# Editing a minibinder against the thioesterase YbgC

The starting design was an 87-residue minibinder that lay with one strand alongside a strand of its target, the acyl-CoA thioester hydrolase YbgC from Bacillota. All structures and binding outcomes here were predicted by computer, and none was measured in an experiment.

Target sequence: MITIREKVRFVETDMMGVVHHSNYFRWFEMGRVEFLRQAGVLLLDLMADGILFPITDVSCQYRASAKFDDSILIEATLAELSKAKMIFTFRILREKDGALLATGRTQNVFADTQGKVIRLPEPYYGKLMIGLSRE

Starting binder: GVRETAARLISRNLPEARVRLSNGDTIILRFRRDANGSFLYLIRRTRANSDAPLDVRLRISLGPGLGRPFSDEEILEFLEIALAQIR

Structure prediction before any mutation:
């Protein structure tokens, strides 16, 4: 699991200071990318090897709204990994009171530049396996 | 376009909609909403230059404390987010 702390920006909110729901998906992406980076899986290296990982499944449960100037915690966990796919789960928490604002789940498949599903080669697979959450 | 077609899909409760993009890709879109305001998009993009379509499932649910369901405009914004993910 990795955790990112972010402060809600004014541009992310509507006229009443409430965070627009689209920003939760950006927060999920930030957590996923940071997880990959900490595992030593660099996006530039994947691109150079012609490896893409499009999303095929997204779910989000909205529980409470974030507001301007909230500090949030973005928790990202690699919940499942195979050579064909990876599944992340997410929690978005307000730092001040620990309130759970949203939960999320994404599935990526590994694909080539033509969109065909491929098997994730080494060293990427082995690096991600180190971070895999055990249930 | 895709947004306009999706708006008709949602408002008229159609079983599916099909959109041809200017680059030759085809989007097949299905939408389902429950009584609580949770909703599901099923999206298939068939690329003109590939025989490997991409399928995306987007599921949005409301937690017990949220208060109100998303408006039709907000639901369309979720579609735009999902479409950006399959690029």
């Amino acid at each position: 699991m990795i955790t990112i702390r972010e402060k809600v920006r004014f541009v992310e909110t509507d006229m009443m200071g409430v965070v627009h729901h689209s920003n939760y998906f950006r927060w999920f992406e930030m957590g996923r990318v940071e997880f990959l980076r900490q595992a030593g899986v660099l996006l530039l290296d994947l691109m150079a090897d012609g490896i893409l990982f499009p999303i095929t499944d997204v779910s989000c449960q909205y529980r409470a709204s974030a507001k301007f100037d909230d500090s949030i915690l973005i928790e990202a966990t690699l919940a499942e990994l195979s050579k064909a796919k990876m599944i992340f789960t997410f929690r978005i928490l307000r730092e001040k009171d620990g309130a759970l604002l949203a939960t999320g789940r994404t599935q990526n498949v590994f694909a080539d530049t033509q969109g065909k599903v491929i098997r994730l080669p080494e060293p990427y697979y082995g690096k991600l396996m180190i971070g895999l959450s055990r249930e | 376009g895709v947004r306009e077609t999706a708006a008709r899909l949602i408002s008229r409760n159609l079983p599916e909609a099909r959109v041809r993009l200017s680059n030759g890709d085809t989007i097949i879109l299905r939408f389902r909403r429950d009584a609580n305001g949770s909703f599901l998009y099923l999206i298939r993009r068939t690329r003109a230059n590939s025989d490997a379509p991409l399928d995306v499932r987007l599921r949005i649910s409301l937690g017990p404390g949220l208060g109100r369901p998303f408006s039709d405009e907000e639901i369309l914004e979720f579609l735009e987010i999902a479409l950006a993910q399959i690029r």

The binder's fourth strand and the loop after it, from R57 to G63, made backbone hydrogen bonds with target T56, V58, C60 and Y62. Beside this pairing, binder L58, I60, F70, F78 and I81 covered a patch built around target H21, F25 and Y62. Each mutant below was compared with its parent, the best design up to that point.

## G65Y

G65Y, in the binder loop after the pairing strand, was predicted to be damaging. The glycine had only grazed target R63, whereas tyrosine rested against it. The added contact did not pay off, perhaps because the loop needed glycine's flexibility.

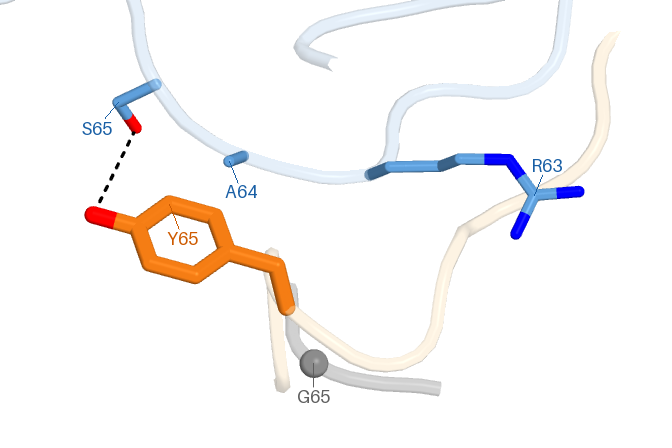
G65Y near target R63, A64 and S65, with the old side chain in gray, the new one in orange and target residues in blue. Here and below, any dashes link polar atoms that lie close in one sampled model; some don't hold up in repeat predictions, and the text doesn't count them.

## G63W

The G63W mutant was expected to be a weaker binder. Tryptophan kept this loop position's backbone hydrogen bond to target Y62 and added packing against target Q61 and R63. A bulky residue may have strained the turn out of the strand.

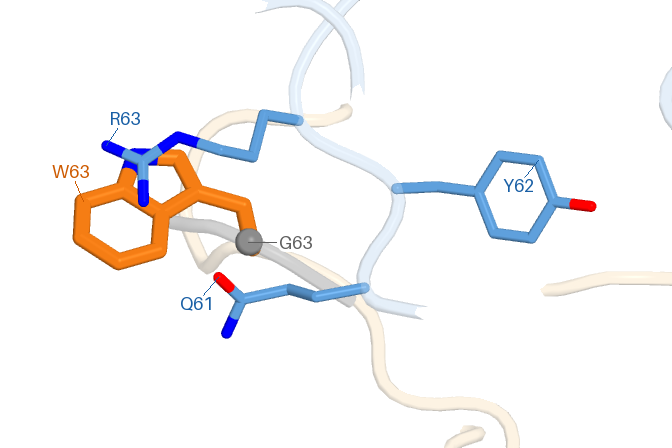
G63W beside target Q61, Y62 and R63.

## V56T

V56T, early in the pairing strand, was predicted to be severely damaging. Valine had leaned on target T56, but the mutant could not be placed reliably on the target. Since threonine has nearly valine's shape, trading a methyl for a polar hydroxyl was the likely cost.

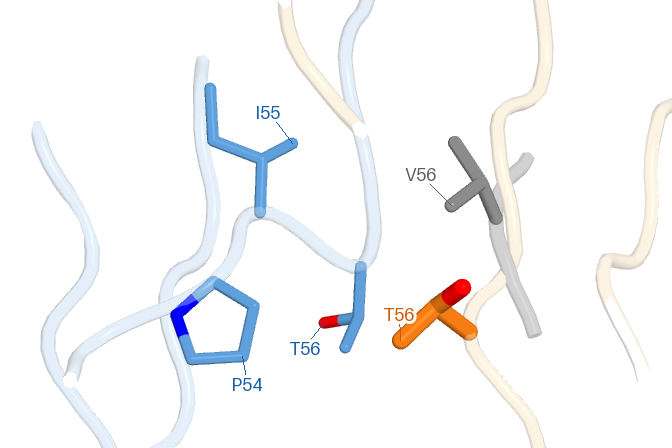
V56T laid onto the parent's pose, with target P54, I55 and T56.

## R59T

R59T, midway along the strand, was predicted to be tolerated, with no clear gain, so the parent stayed. Threonine, like arginine, made backbone hydrogen bonds with target V58 and C60 and touched target S59. The positive charge seemed dispensable.

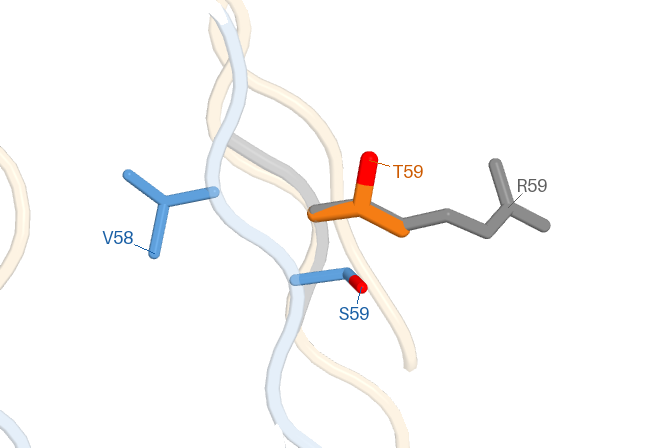
R59T opposite target V58 and S59.

## R57W

With R57W, the design was expected to be a much weaker binder. Tryptophan still lay against target D57, but arginine's salt bridge to that residue disappeared, as did the backbone hydrogen bond to target T56. Charge matching and strand pairing probably both suffered.

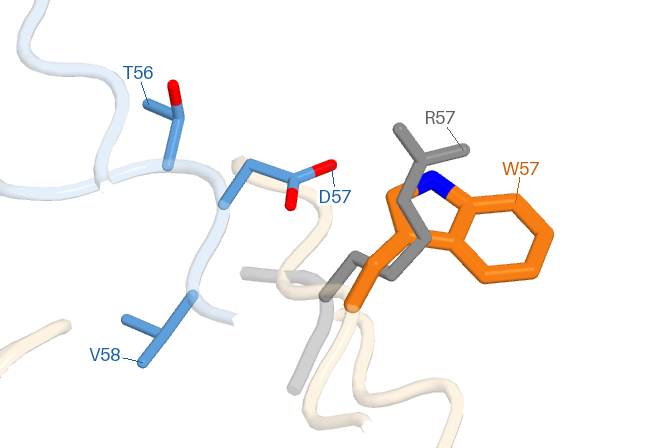
R57W across from target T56, D57 and V58.

## S61E

S61E, late in the strand, was predicted to be highly damaging. Its backbone hydrogen bonds to target C60 and Y62 survived. Elsewhere, binder E74 gained a hydrogen bond to target H21 while binder E77 lost its bond to target H20, an exchange that hardly explained so large a setback.

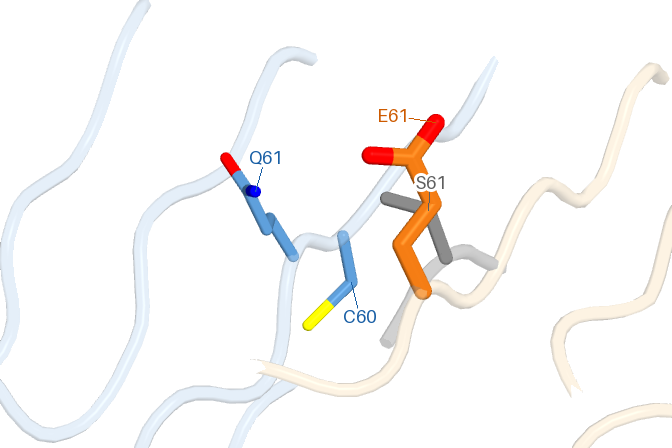
S61E next to target C60 and Q61.

## V56Q

The V56Q mutant was expected to be a far weaker binder. Glutamine replaced valine's packing on target T56 with a hydrogen bond to the backbone of target I55, and binder L54 met target P54. Further along, binder L58 lost target F25, and binder I60 and G63 lost their contacts with target Y62. The strand may have been pulled in at one end and loosened at the other.

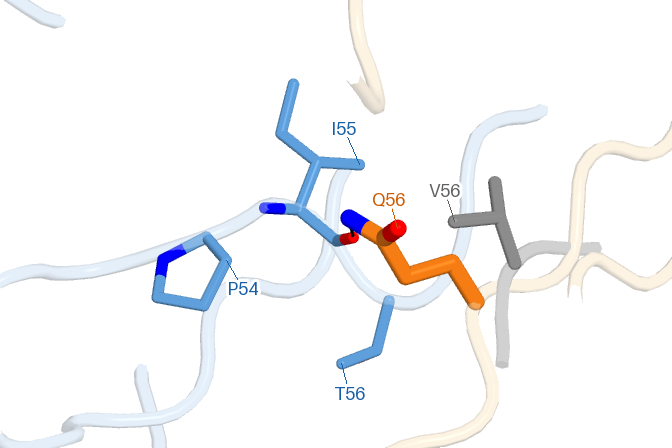
V56Q with target P54, I55 and T56.

## N49Y

N49Y, in the loop before the pairing strand, was predicted to be damaging. Asparagine had brushed target Q114, whereas tyrosine settled on target P54 and made a backbone hydrogen bond with target V117.

The strand's contacts shifted too. Binder R59 gained a salt bridge to target D57, and binder I60 and S61 gained packing on target C60 and Q61. However, binder R57 stopped packing against target D57, and binder L58 and I60 came away from target F25, losses that may have outweighed the gains.

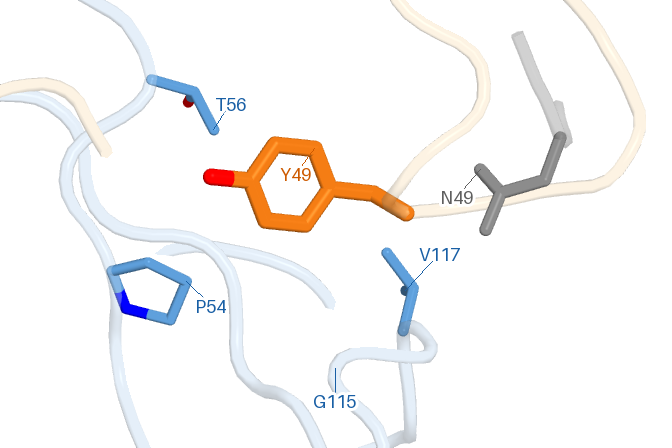
N49Y with the parent laid onto the new pose, near target P54, T56, G115 and V117.

## V56H

V56H was expected to give a weaker binder. Histidine touched target I55 and hydrogen-bonded to its backbone, in place of valine's contact with target T56. It cost less than threonine or glutamine, but all three results suggested a preference for a nonpolar side chain.

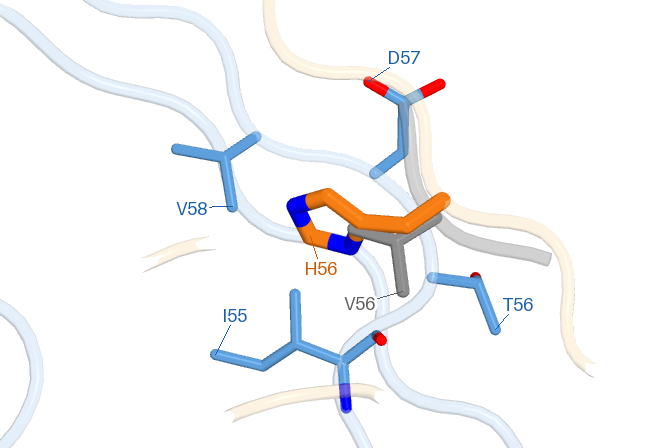
V56H alongside target I55, T56, D57 and V58.

## F70T

F70T, in the loop before the binder's second helix, was predicted to be very damaging. Phenylalanine had nestled against target H21 and Y62, and with threonine no dependable binding arrangement emerged. A small polar side chain probably could not cover those rings.

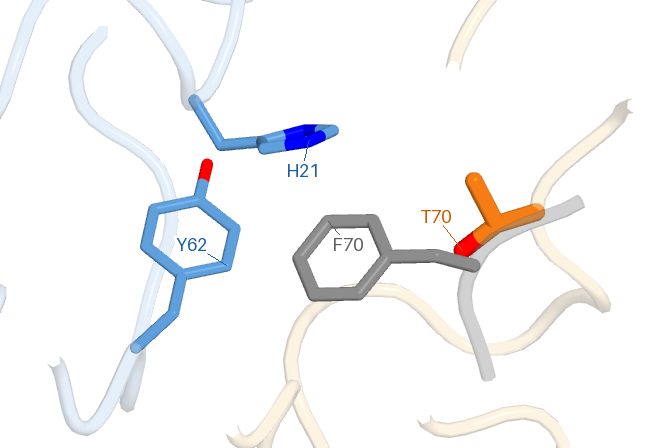
F70T near target H21 and Y62.

## R59Y

The R59Y mutant was expected to be a weaker binder. It retained the backbone bonds to target V58 and C60 and the contact with target S59, while binder L54 picked up target P54. These contacts did not reveal why tyrosine fared worse than threonine had.

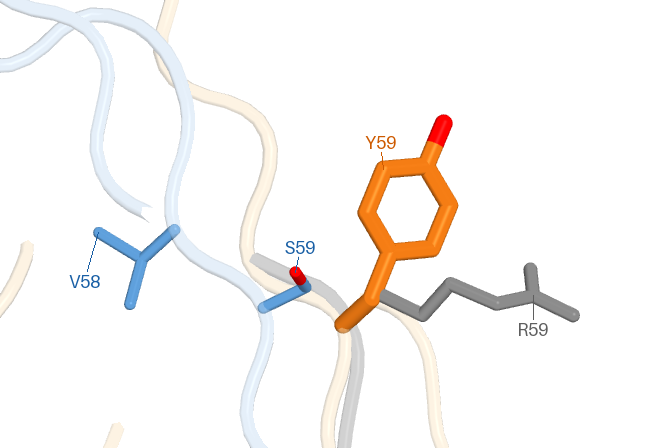
R59Y opposite target V58 and S59.

## S61A

S61A was predicted to be severely damaging. Serine had paired through its backbone with target C60 and Y62, while the alanine mutant's placement was uncertain. Together with S61E, this suggested that serine's small polar side chain mattered, though the contacts did not show how.

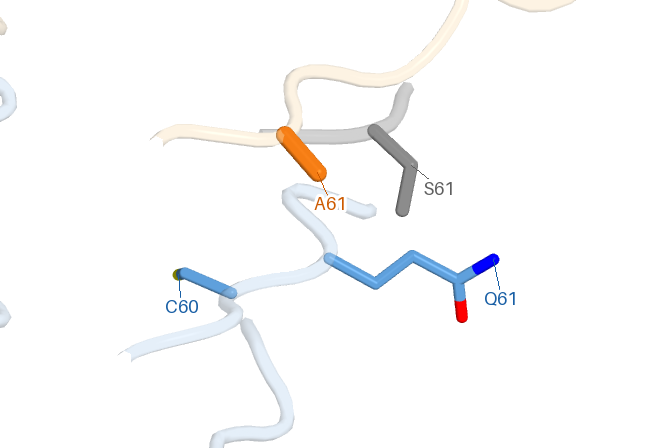
S61A laid onto the parent's pose, beside target C60 and Q61.

## D55L

D55L, near the start of the pairing strand, was expected to make a much weaker binder. Aspartate had only skimmed target I55 and T56, yet leucine left the design without a convincing position on the target. Such faint contacts could not account for this, so aspartate may have supported the binder's own structure.

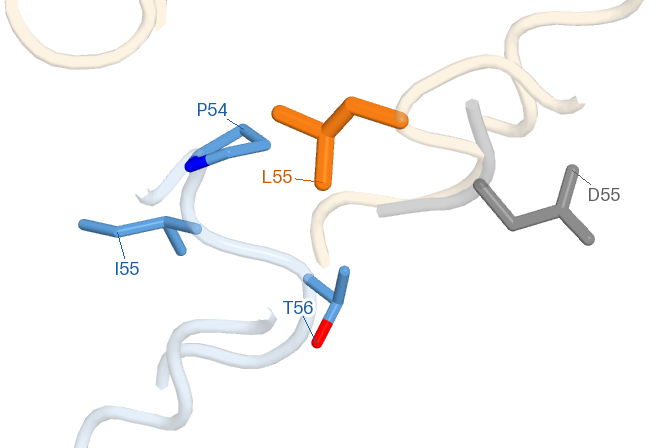
D55L laid onto the parent's pose, near target P54, I55 and T56.

## L58M

L58M, within the pairing strand, was predicted to be advantageous, and this mutant became the parent. Methionine sat against target F25 and V58 just as leucine had, while binder E77 gained a hydrogen bond and packing with target H21. The flexible, unbranched side chain may have fitted this hydrophobic spot better and let the helix settle.

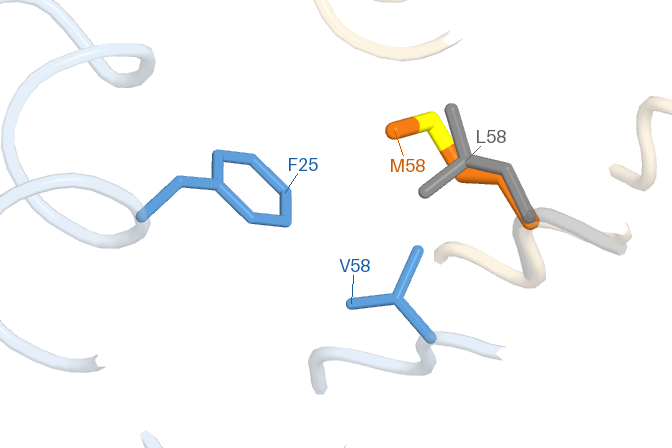
L58M against target F25 and V58.

## L62K

Adding L62K at the end of the strand was expected to give a stronger binder, and it was carried forward with L58M. Leucine had lightly touched target Q61 and Y62, and lysine only grazed the latter. Binder E77 lost packing against target H20 and H21 but kept its hydrogen bonds. The contacts left the gain unexplained, though lysine may suit a position facing water.

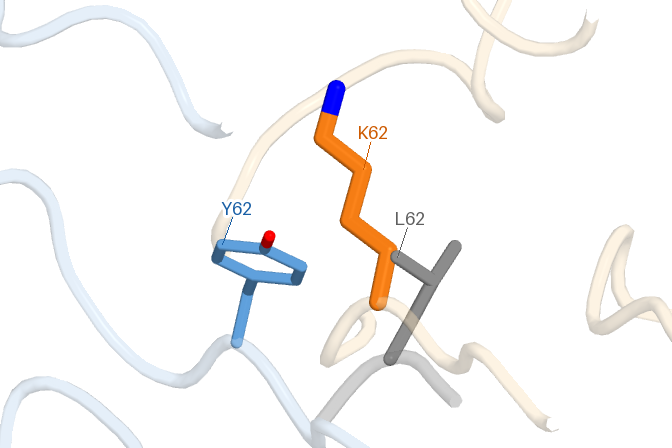
L62K near target Y62.

## F70M

F70M was predicted to be damaging. Methionine still reached target H21 and Y62, but target H21 lost its packing with binder E74 and its hydrogen bond with binder E77. Taken with the larger penalty for threonine, this suggested that hydrophobic bulk helped and an aromatic ring served best.

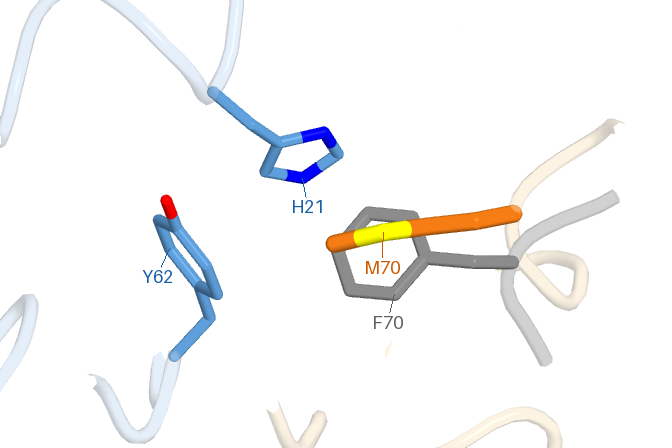
F70M beside target H21 and Y62.

## F78H

F78H, on the second helix, was predicted to be tolerated, but it offered no clear benefit and was not kept. Histidine preserved the packing against target H21, F25 and Y62 and added a hydrogen bond to that tyrosine, while binder L66 lost target A64. One flat ring apparently could stand in for another.

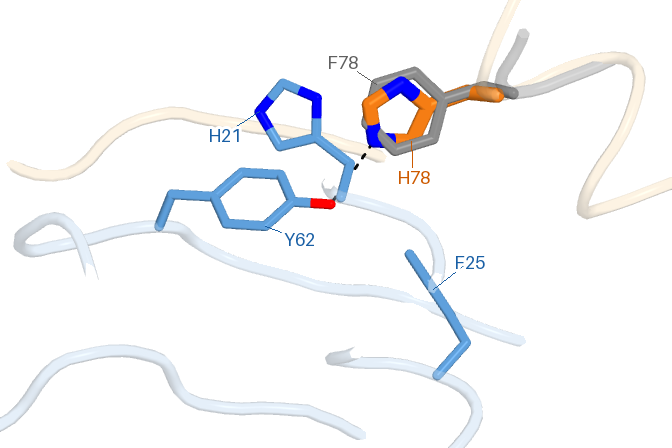
F78H among target H21, F25 and Y62.

## A52D

The loop edit A52D was predicted to be neutral, leaving the parent unchanged. Alanine had made glancing contact with target G115 and K116, and aspartate found no lasting partner. The position seemed to contribute little.

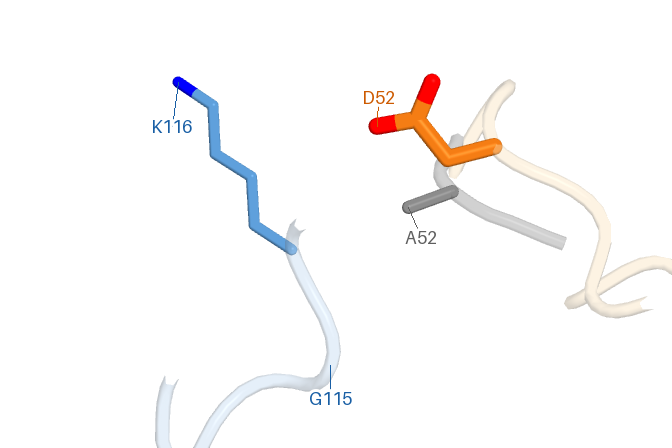
A52D near target G115 and K116.

## K62F

The K62F mutant was expected to be a weaker binder, so lysine stayed. Phenylalanine, like lysine, scarcely reached target Y62. Lysine had now outdone both leucine and phenylalanine, consistent with a cost for hydrophobic side chains that the target did not bury.

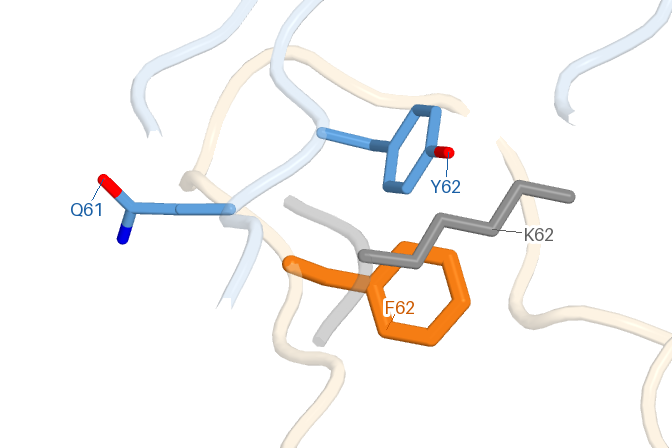
K62F near target Q61 and Y62.

## The design with L58M and L62K

The best design combined L58M and L62K. It was expected to be a much stronger binder than the starting design, and its interface was modelled with confidence.

Final binder: GVRETAARLISRNLPEARVRLSNGDTIILRFRRDANGSFLYLIRRTRANSDAPLDVRMRISKGPGLGRPFSDEEILEFLEIALAQIR

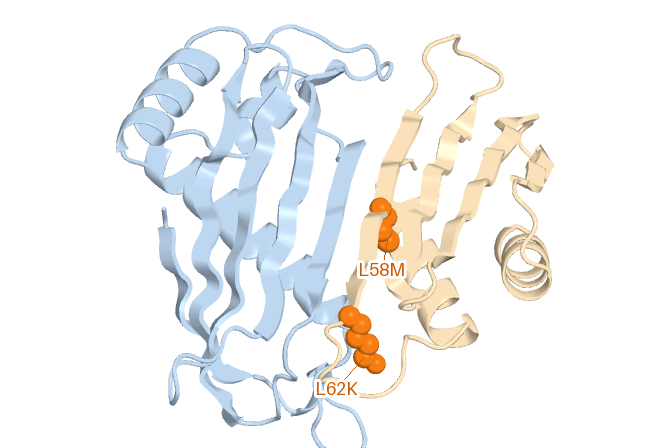
The final complex, with the target in pale blue, the binder in pale orange and the side chains changed by L58M and L62K as orange spheres.

## What this target wants from a binder

The predictions favored a binder strand paired with target T56 to Y62 through the backbones of binder positions 57, 59, 61 and 63. On the binder, they favored arginine at 57 to meet target D57, serine at 61 and nonpolar valine at 56. Position 59 accepted arginine or threonine but did less well with tyrosine.

They also favored hydrophobic cover for target H21, F25 and Y62, supplied by binder M58, I60, L66, F70, F78 and I81. Methionine was preferred to leucine at binder position 58, phenylalanine did best at 70, and either phenylalanine or histidine served at 78. Binder E77 bordered this patch, hydrogen-bonding to target H20 and H21.

The binder edits to avoid, by these predictions, were aromatic replacements for G63 and G65, polar replacements for V56, alanine or glutamate at 61, and hydrophobic replacements for the charged D55, R57 and K62. New contacts at the edges were a poor guide to predicted binding, especially when they came with a loss of packing on target F25 or Y62.